Substitutions in a nanobody against a BlaI/MecI/CopY family regulator

The site on this target, a BlaI/MecI/CopY family transcriptional regulator from Bacteroidota, poses a mixed chemical problem. Aromatic and aliphatic side chains lie among acidic and basic ones, spread over helices, strands and loops. A nanobody has to cover the nonpolar patches while accommodating the charges beside them. All structures and binding outcomes here come from prediction, not measurement.

Target sequence: MEALTKAEEQVMQALWSIGQGFVKDVLNALQPPKRGESAPAYTTISTILRILEQKGFVGHEAFGRSHRYFPKVDREDYSARSVRRVVKDYFGGSPKGLLSHFIEKEDLSMDDLDALLKVIRERQQKR

Starting nanobody: QVQLVESGGGLVQPGGSLRLSCAASGSSFRPSSMGWYRQAPGEQRESVASMTSSGRTYYADSVKGRFTISRDNAKNTVALQMNSLKPEDTAVYYCHAFYLGDDYDPNYWGQGTQVTVSS

A model of the two together, with the target as the first chain:
């Protein structure tokens, strides 16, 4: 499976946030451009949606000449795959390395830690 | 090798019902999406219904309220209950599955099953 480009991911994030939409709806749902960057053109977003459809990530319903797009993949499924790819590509296949990076860079709350421990204990009990 | 096997097509009178079924085999991964497309002669293939692994559904407007998609993730099967069928629903119906894996092409299609709605 090919990884999504940054632009393709941004379009998927917009589509996941609105559930479904025409090219204009997706364009309006994009994150604001970064400082020094211009907003993407309508034709750019239309092209990316067609690429995503060819890759199987989105589908459409036709309304005359217009297409209403929808995601065919849950955000959660893609996010889980993306994390595995980051671990493989940037942390030598070691989830420990990624976790250590987050511990150094993030200020986790005690509620977050308790939730993580609960998940871990539940997995151990199922074994 | 992933394979999709459809069943349940046939000839039915207008107003009738059919249930299509599709089973995916050949992968230990659960498909991230399963669904149905259809193609009438001389037309482009169109999405009819799809369901993600979390149960989010999408229907073409032309079938909403008449068709219901369901999915058994444990068995990697998807079904389409088609009620109140119309002659316009006549098409070859294709099962589709999408796998988030390492395969070059994550899209898999069945060979299709004919649905004919005619008096």

Residues are numbered sequentially along each chain, without an antibody numbering scheme. Each step makes one substitution in the parent, the best design up to that point.

The first step changes the binder's threonine 52 to isoleucine. This CDR2 residue rests against target Lys72 and hydrogen-bonds to Asp74. With isoleucine, the predicted association seems to hold, and the parent stays. Ile52 touches both residues but cannot form the hydrogen bond, which suggests that this bond is dispensable or offset by packing.

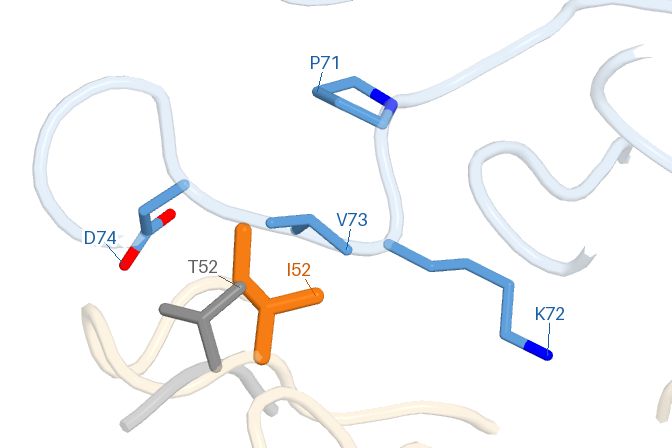
Threonine 52 to isoleucine near target Lys72 and Asp74, with the old side chain gray, the new one orange and target residues blue. The close-ups each come from a single predicted structure, whose polar contacts are dashed; the description keeps to bonds found in a majority of the models.

Next, CDR2 tyrosine 58, which lies against target Phe70, goes to aspartate. This makes for a worse binder in the prediction and is dropped. The variant cannot be placed reliably, so its contacts are unknown. A short, charged side chain is plausibly a poor partner for a phenyl ring.

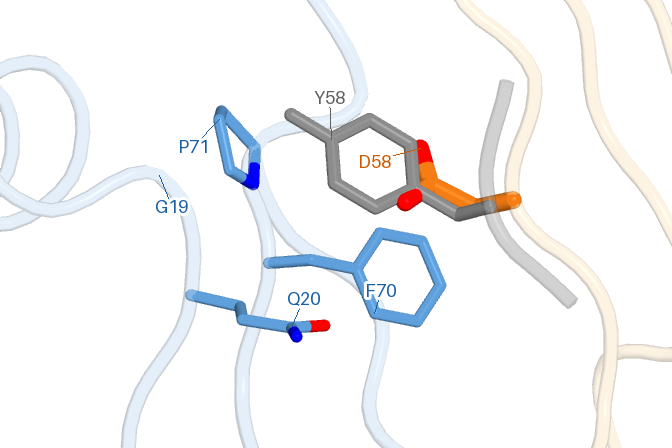
Tyrosine 58 to aspartate, with target Gln20, Phe70 and Pro71.

In CDR3, tyrosine 104, which only grazes target Met1, goes to phenylalanine. The variant's affinity is estimated to be close to the parent's, and the parent is retained. Phe104 is just as peripheral, so the hydroxyl appears to contribute little.

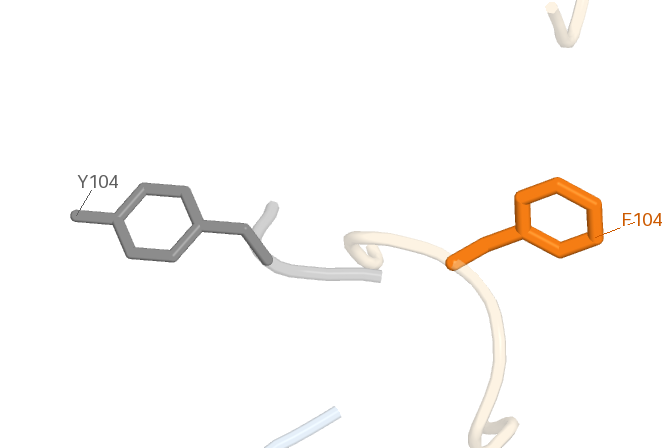
Tyrosine 104 to phenylalanine, with the old binder overlaid on the new pose and no target residue near enough to draw.

Another step takes tyrosine 58, the neighbor of target Phe70, to lysine. The variant is predicted to bind about as well and does not replace the parent. Lys58 keeps the Phe70 contact and hydrogen-bonds to target Gln20, though it sits near the like charge of Arg68. Its long methylene chain may stand in for the ring.

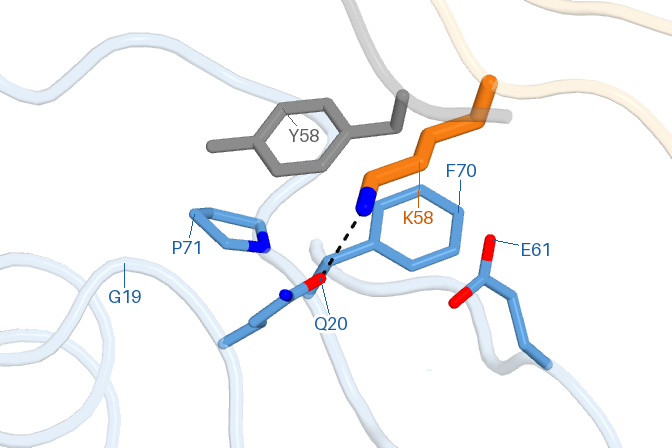
Tyrosine 58 to lysine, with target Gln20, Glu61 and Phe70.

The same tyrosine 58, still against target Phe70 in the parent, then goes to isoleucine. This variant probably binds worse, by prediction, and is set aside. Its placement is too uncertain to read contacts from. Taken with aspartate and lysine, it suggests that reach matters more here than hydrophobicity alone, perhaps along with a polar tip.

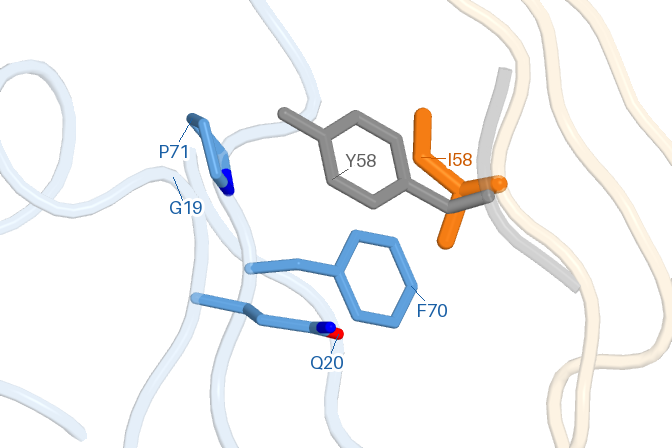
Tyrosine 58 to isoleucine, overlaid on the parent's pose, with target Gln20, Phe70 and Pro71.

CDR3 aspartate 105, which has no persistent contact with the target, goes to tyrosine. The predicted association seems to improve greatly, and this variant becomes the parent. Tyr105 lies against target Glu2, Phe57 and Arg81, hydrogen-bonding to the Glu2 backbone and to Arg81. The binder's Asp102 also gains a backbone hydrogen bond to Arg81 and a salt bridge with Arg84. The likely explanation is that a large ring covers surface the aspartate leaves unused.

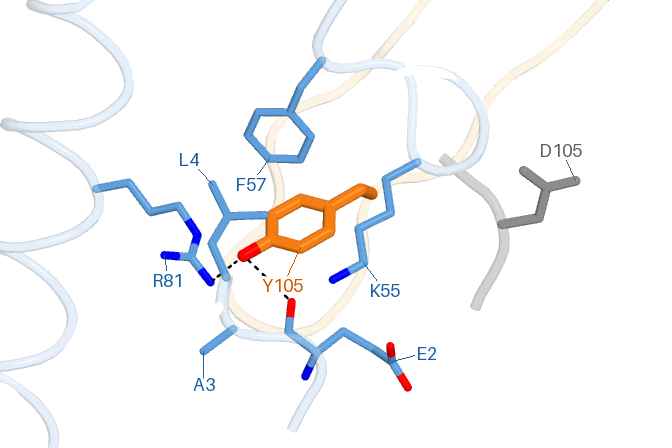
Aspartate 105 to tyrosine, with the old binder overlaid on the new pose, near target Glu2, Phe57 and Arg81.

In CDR1, proline 31, likewise without a lasting target contact, goes to phenylalanine. This makes for a better predicted binder and is carried forward. Phe31 does not engage the target either, so its own contacts do not explain the gain. Elsewhere, framework Ser47 meets target Phe70 and Ala60 meets Glu61. Tyr105 gains target Lys55 while losing its packing with Glu2 and its hydrogen bond to Arg81. A change in loop shape could be responsible.

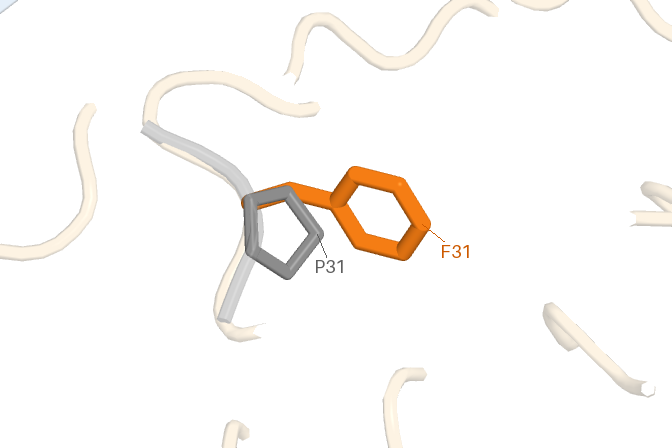
Proline 31 to phenylalanine, with no target residue near enough to draw.

CDR3 asparagine 107, which hydrogen-bonds to the backbone of target Lys55, goes to tyrosine. Affinity is estimated to be much lower than the parent's, and the substitution is discarded. Tyr107 merely brushes target Gln54, Lys55 and Gly56. The compact amide apparently meets the backbone at a distance and angle that the long ring cannot reproduce.

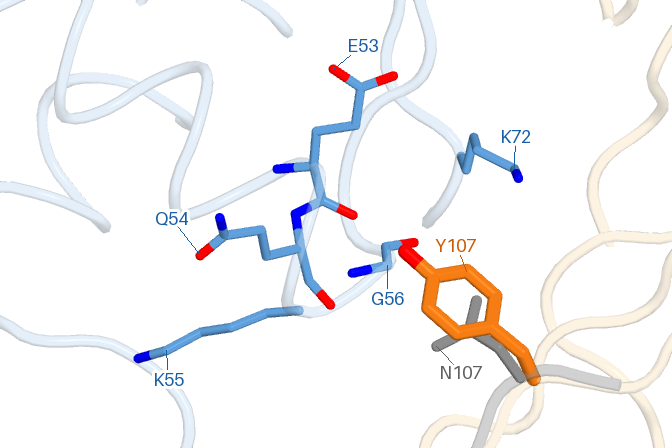
Asparagine 107 to tyrosine, with target Gln54, Lys55 and Gly56.

Tyrosine 105, now resting on target Lys55 and Phe57, goes to serine. The variant is predicted to bind worse, so tyrosine stays. Ser105 touches target Met1 instead, and CDR2 loses contacts, including the hydrogen bond from Ser53 to target Asp74. Like aspartate, serine is probably too small to cover Phe57.

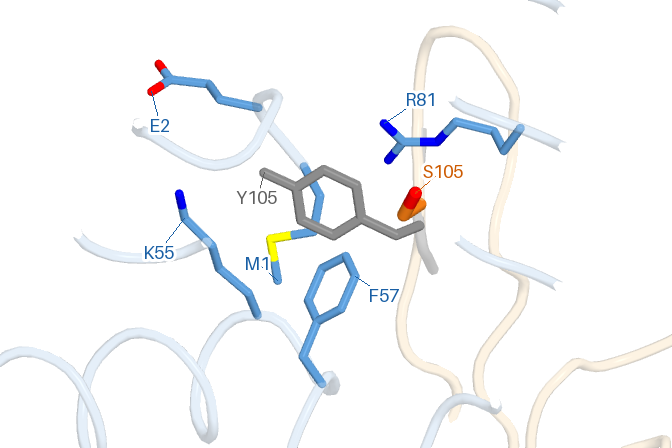
Tyrosine 105 to serine, with target Met1, Lys55 and Phe57.

CDR3 glycine 101, whose backbone hydrogen-bonds to target Arg81, goes to glutamine. Relative to the parent, the modelled variant probably binds worse, and it is not kept. Gln101 makes only glancing contact with Arg81, and the hydrogen bond is gone. Glycine may allow a backbone conformation that presents this part of the loop to the arginine.

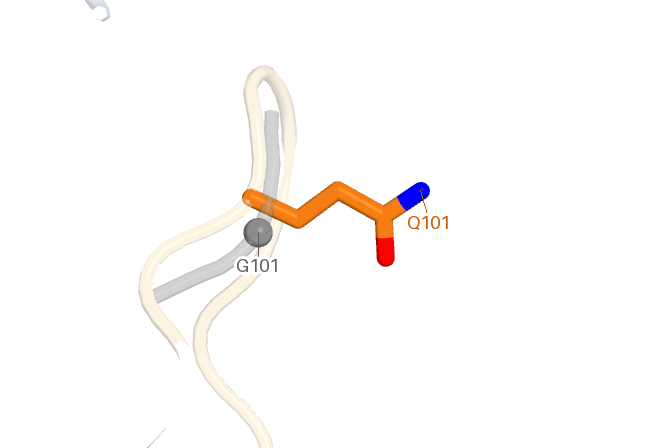
Glycine 101 to glutamine, with no target residue near enough to draw.

CDR1 serine 32, at the fringe of target Lys72 and Val73, goes to tyrosine. The predicted association seems to deteriorate sharply, and the parent stands. No dependable pose emerges, so crowding by the ring is only a guess.

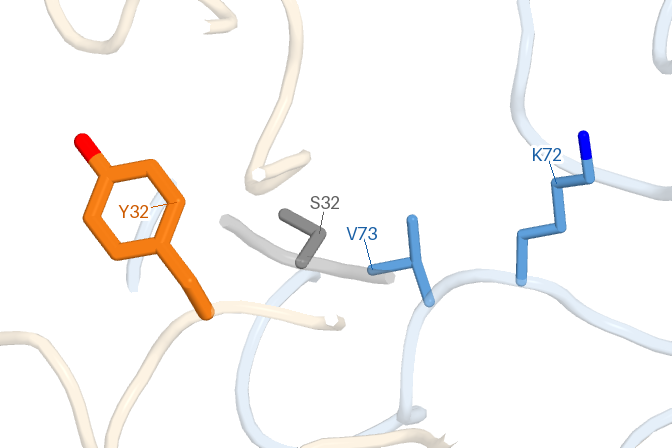
Serine 32 to tyrosine, with target Lys72 and Val73.

Serine 32, with the same light contact to target Lys72 and Val73, next goes to tryptophan. This makes for a much worse predicted binder and is also dropped. Trp32 finds no stable partner. The binder's Ser33 and Thr52 stop packing against target Lys72, and Ser53 loses its hydrogen bond to Asp74. Both aromatic variants fit the idea that bulk here disturbs how the nanobody sits on this target loop.

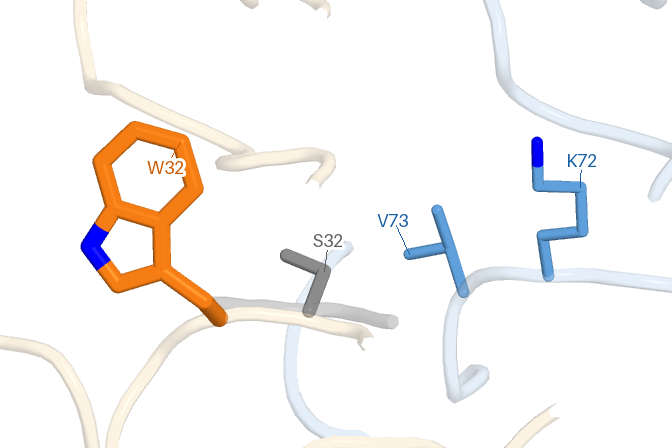
Serine 32 to tryptophan, with target Lys72 and Val73.

CDR3 aspartate 102 goes to glutamate. The aspartate forms a salt bridge with target Arg84 and a backbone hydrogen bond to Arg81. Affinity is estimated to be lower than the parent's, so aspartate remains. Glu102 keeps both interactions and adds a backbone hydrogen bond to Arg85, so the local contacts do not account for the decline. Farther away, Thr52 loses target Lys72 and Asp61 loses Phe63, hinting that the longer side chain shifts the binder.

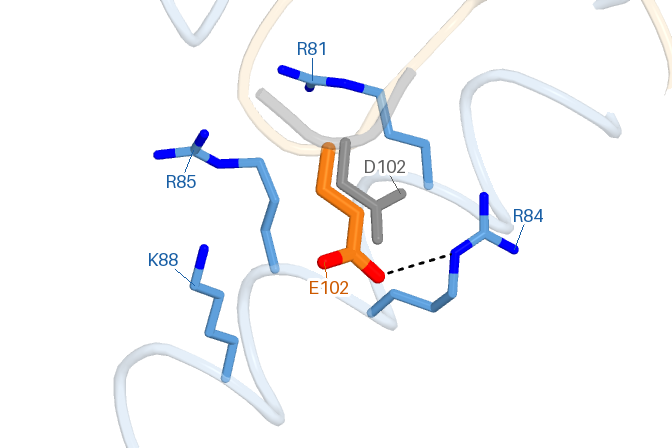
Aspartate 102 to glutamate, with target Arg81, Arg84 and Arg85.

CDR3 proline 106, which makes no sustained contact with the target, goes to glutamate. The variant is predicted to bind better and becomes the parent. Glu106 has no direct partner either, although the binder's Leu100 picks up contact with target Val73. The cause is unclear. Removing proline may let the loop settle, or the negative charge may suit the nearby basic helix.

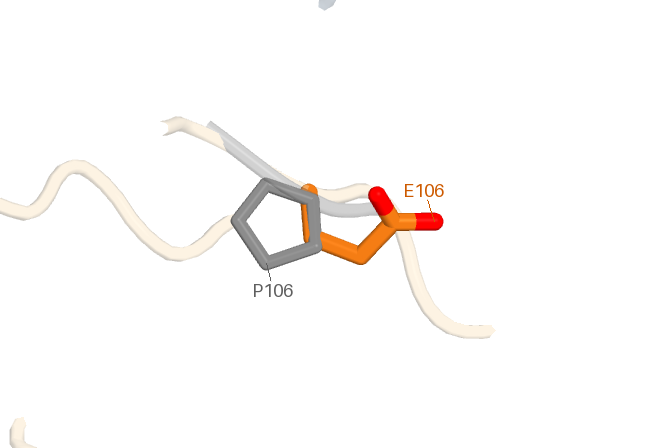
Proline 106 to glutamate, with no target residue near enough to draw.

CDR3 phenylalanine 98, nestled against target Gly56, Phe57 and Val73, goes to tryptophan. By prediction, this probably binds worse than the parent, which is retained. Trp98 keeps those neighbors and hydrogen-bonds to the backbone of target Lys55. However, Leu100 loses target Val73, Tyr105 trades Ala3 for Met1, and Thr52 loses Lys72. The larger ring seems to gain its hydrogen bond at the expense of the surrounding fit.

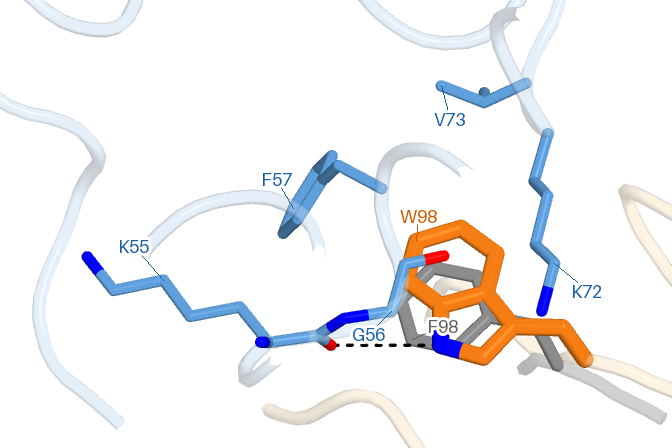
Phenylalanine 98 to tryptophan, with target Lys55, Phe57 and Val73.

The best design overall carries proline 31 to phenylalanine, aspartate 105 to tyrosine and proline 106 to glutamate. Its interface is modelled with confidence, and it is predicted to bind far better than the starting nanobody.

Final nanobody: QVQLVESGGGLVQPGGSLRLSCAASGSSFRFSSMGWYRQAPGEQRESVASMTSSGRTYYADSVKGRFTISRDNAKNTVALQMNSLKPEDTAVYYCHAFYLGDDYYENYWGQGTQVTVSS

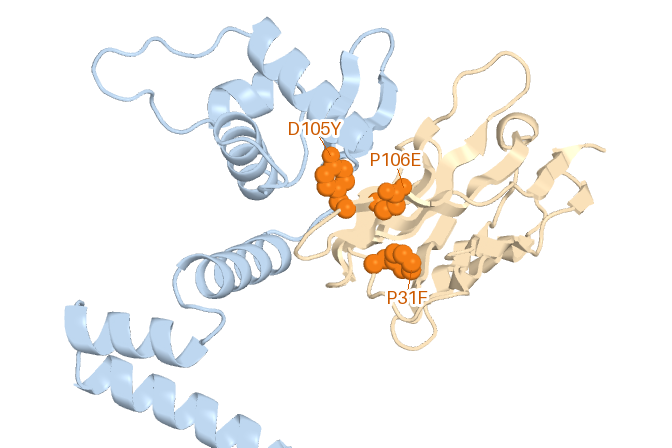
The final complex, with the target pale blue, the binder pale orange and the side chains that differ from the start as orange spheres.

The predictions favor a binder that covers target Phe57 and Val73 with a closely fitted CDR3 cluster of Phe98, Leu100 and Tyr105. Position 105 does best with a large ring, whereas position 98 prefers phenylalanine to tryptophan. Beside this cluster, the small amide of Asn107 serves the backbone of target Lys55. Facing the target's basic helix, the models favor Gly101 for its backbone bond to Arg81 and the short acid Asp102 for Arg84, with Asp103 pairing with Arg85 and Lys88.

In CDR2, the favored side chain at 58 is long enough to reach target Phe70, as tyrosine and lysine are. Ser53, Ser54 and Arg56 supply polar partners for the acidic patch of target Asp74, Glu76 and Asp77, although those binder positions are untested. Position 52 tolerates isoleucine and position 104 phenylalanine. Phe31 and Glu106 are both favored over proline, apparently through indirect effects.

The predictions argue against bulky aromatics at 32 and 107, aspartate or isoleucine at 58, small polar residues at 105, and enlarging Phe98, Gly101 or Asp102, even where the larger residue brings an extra hydrogen bond.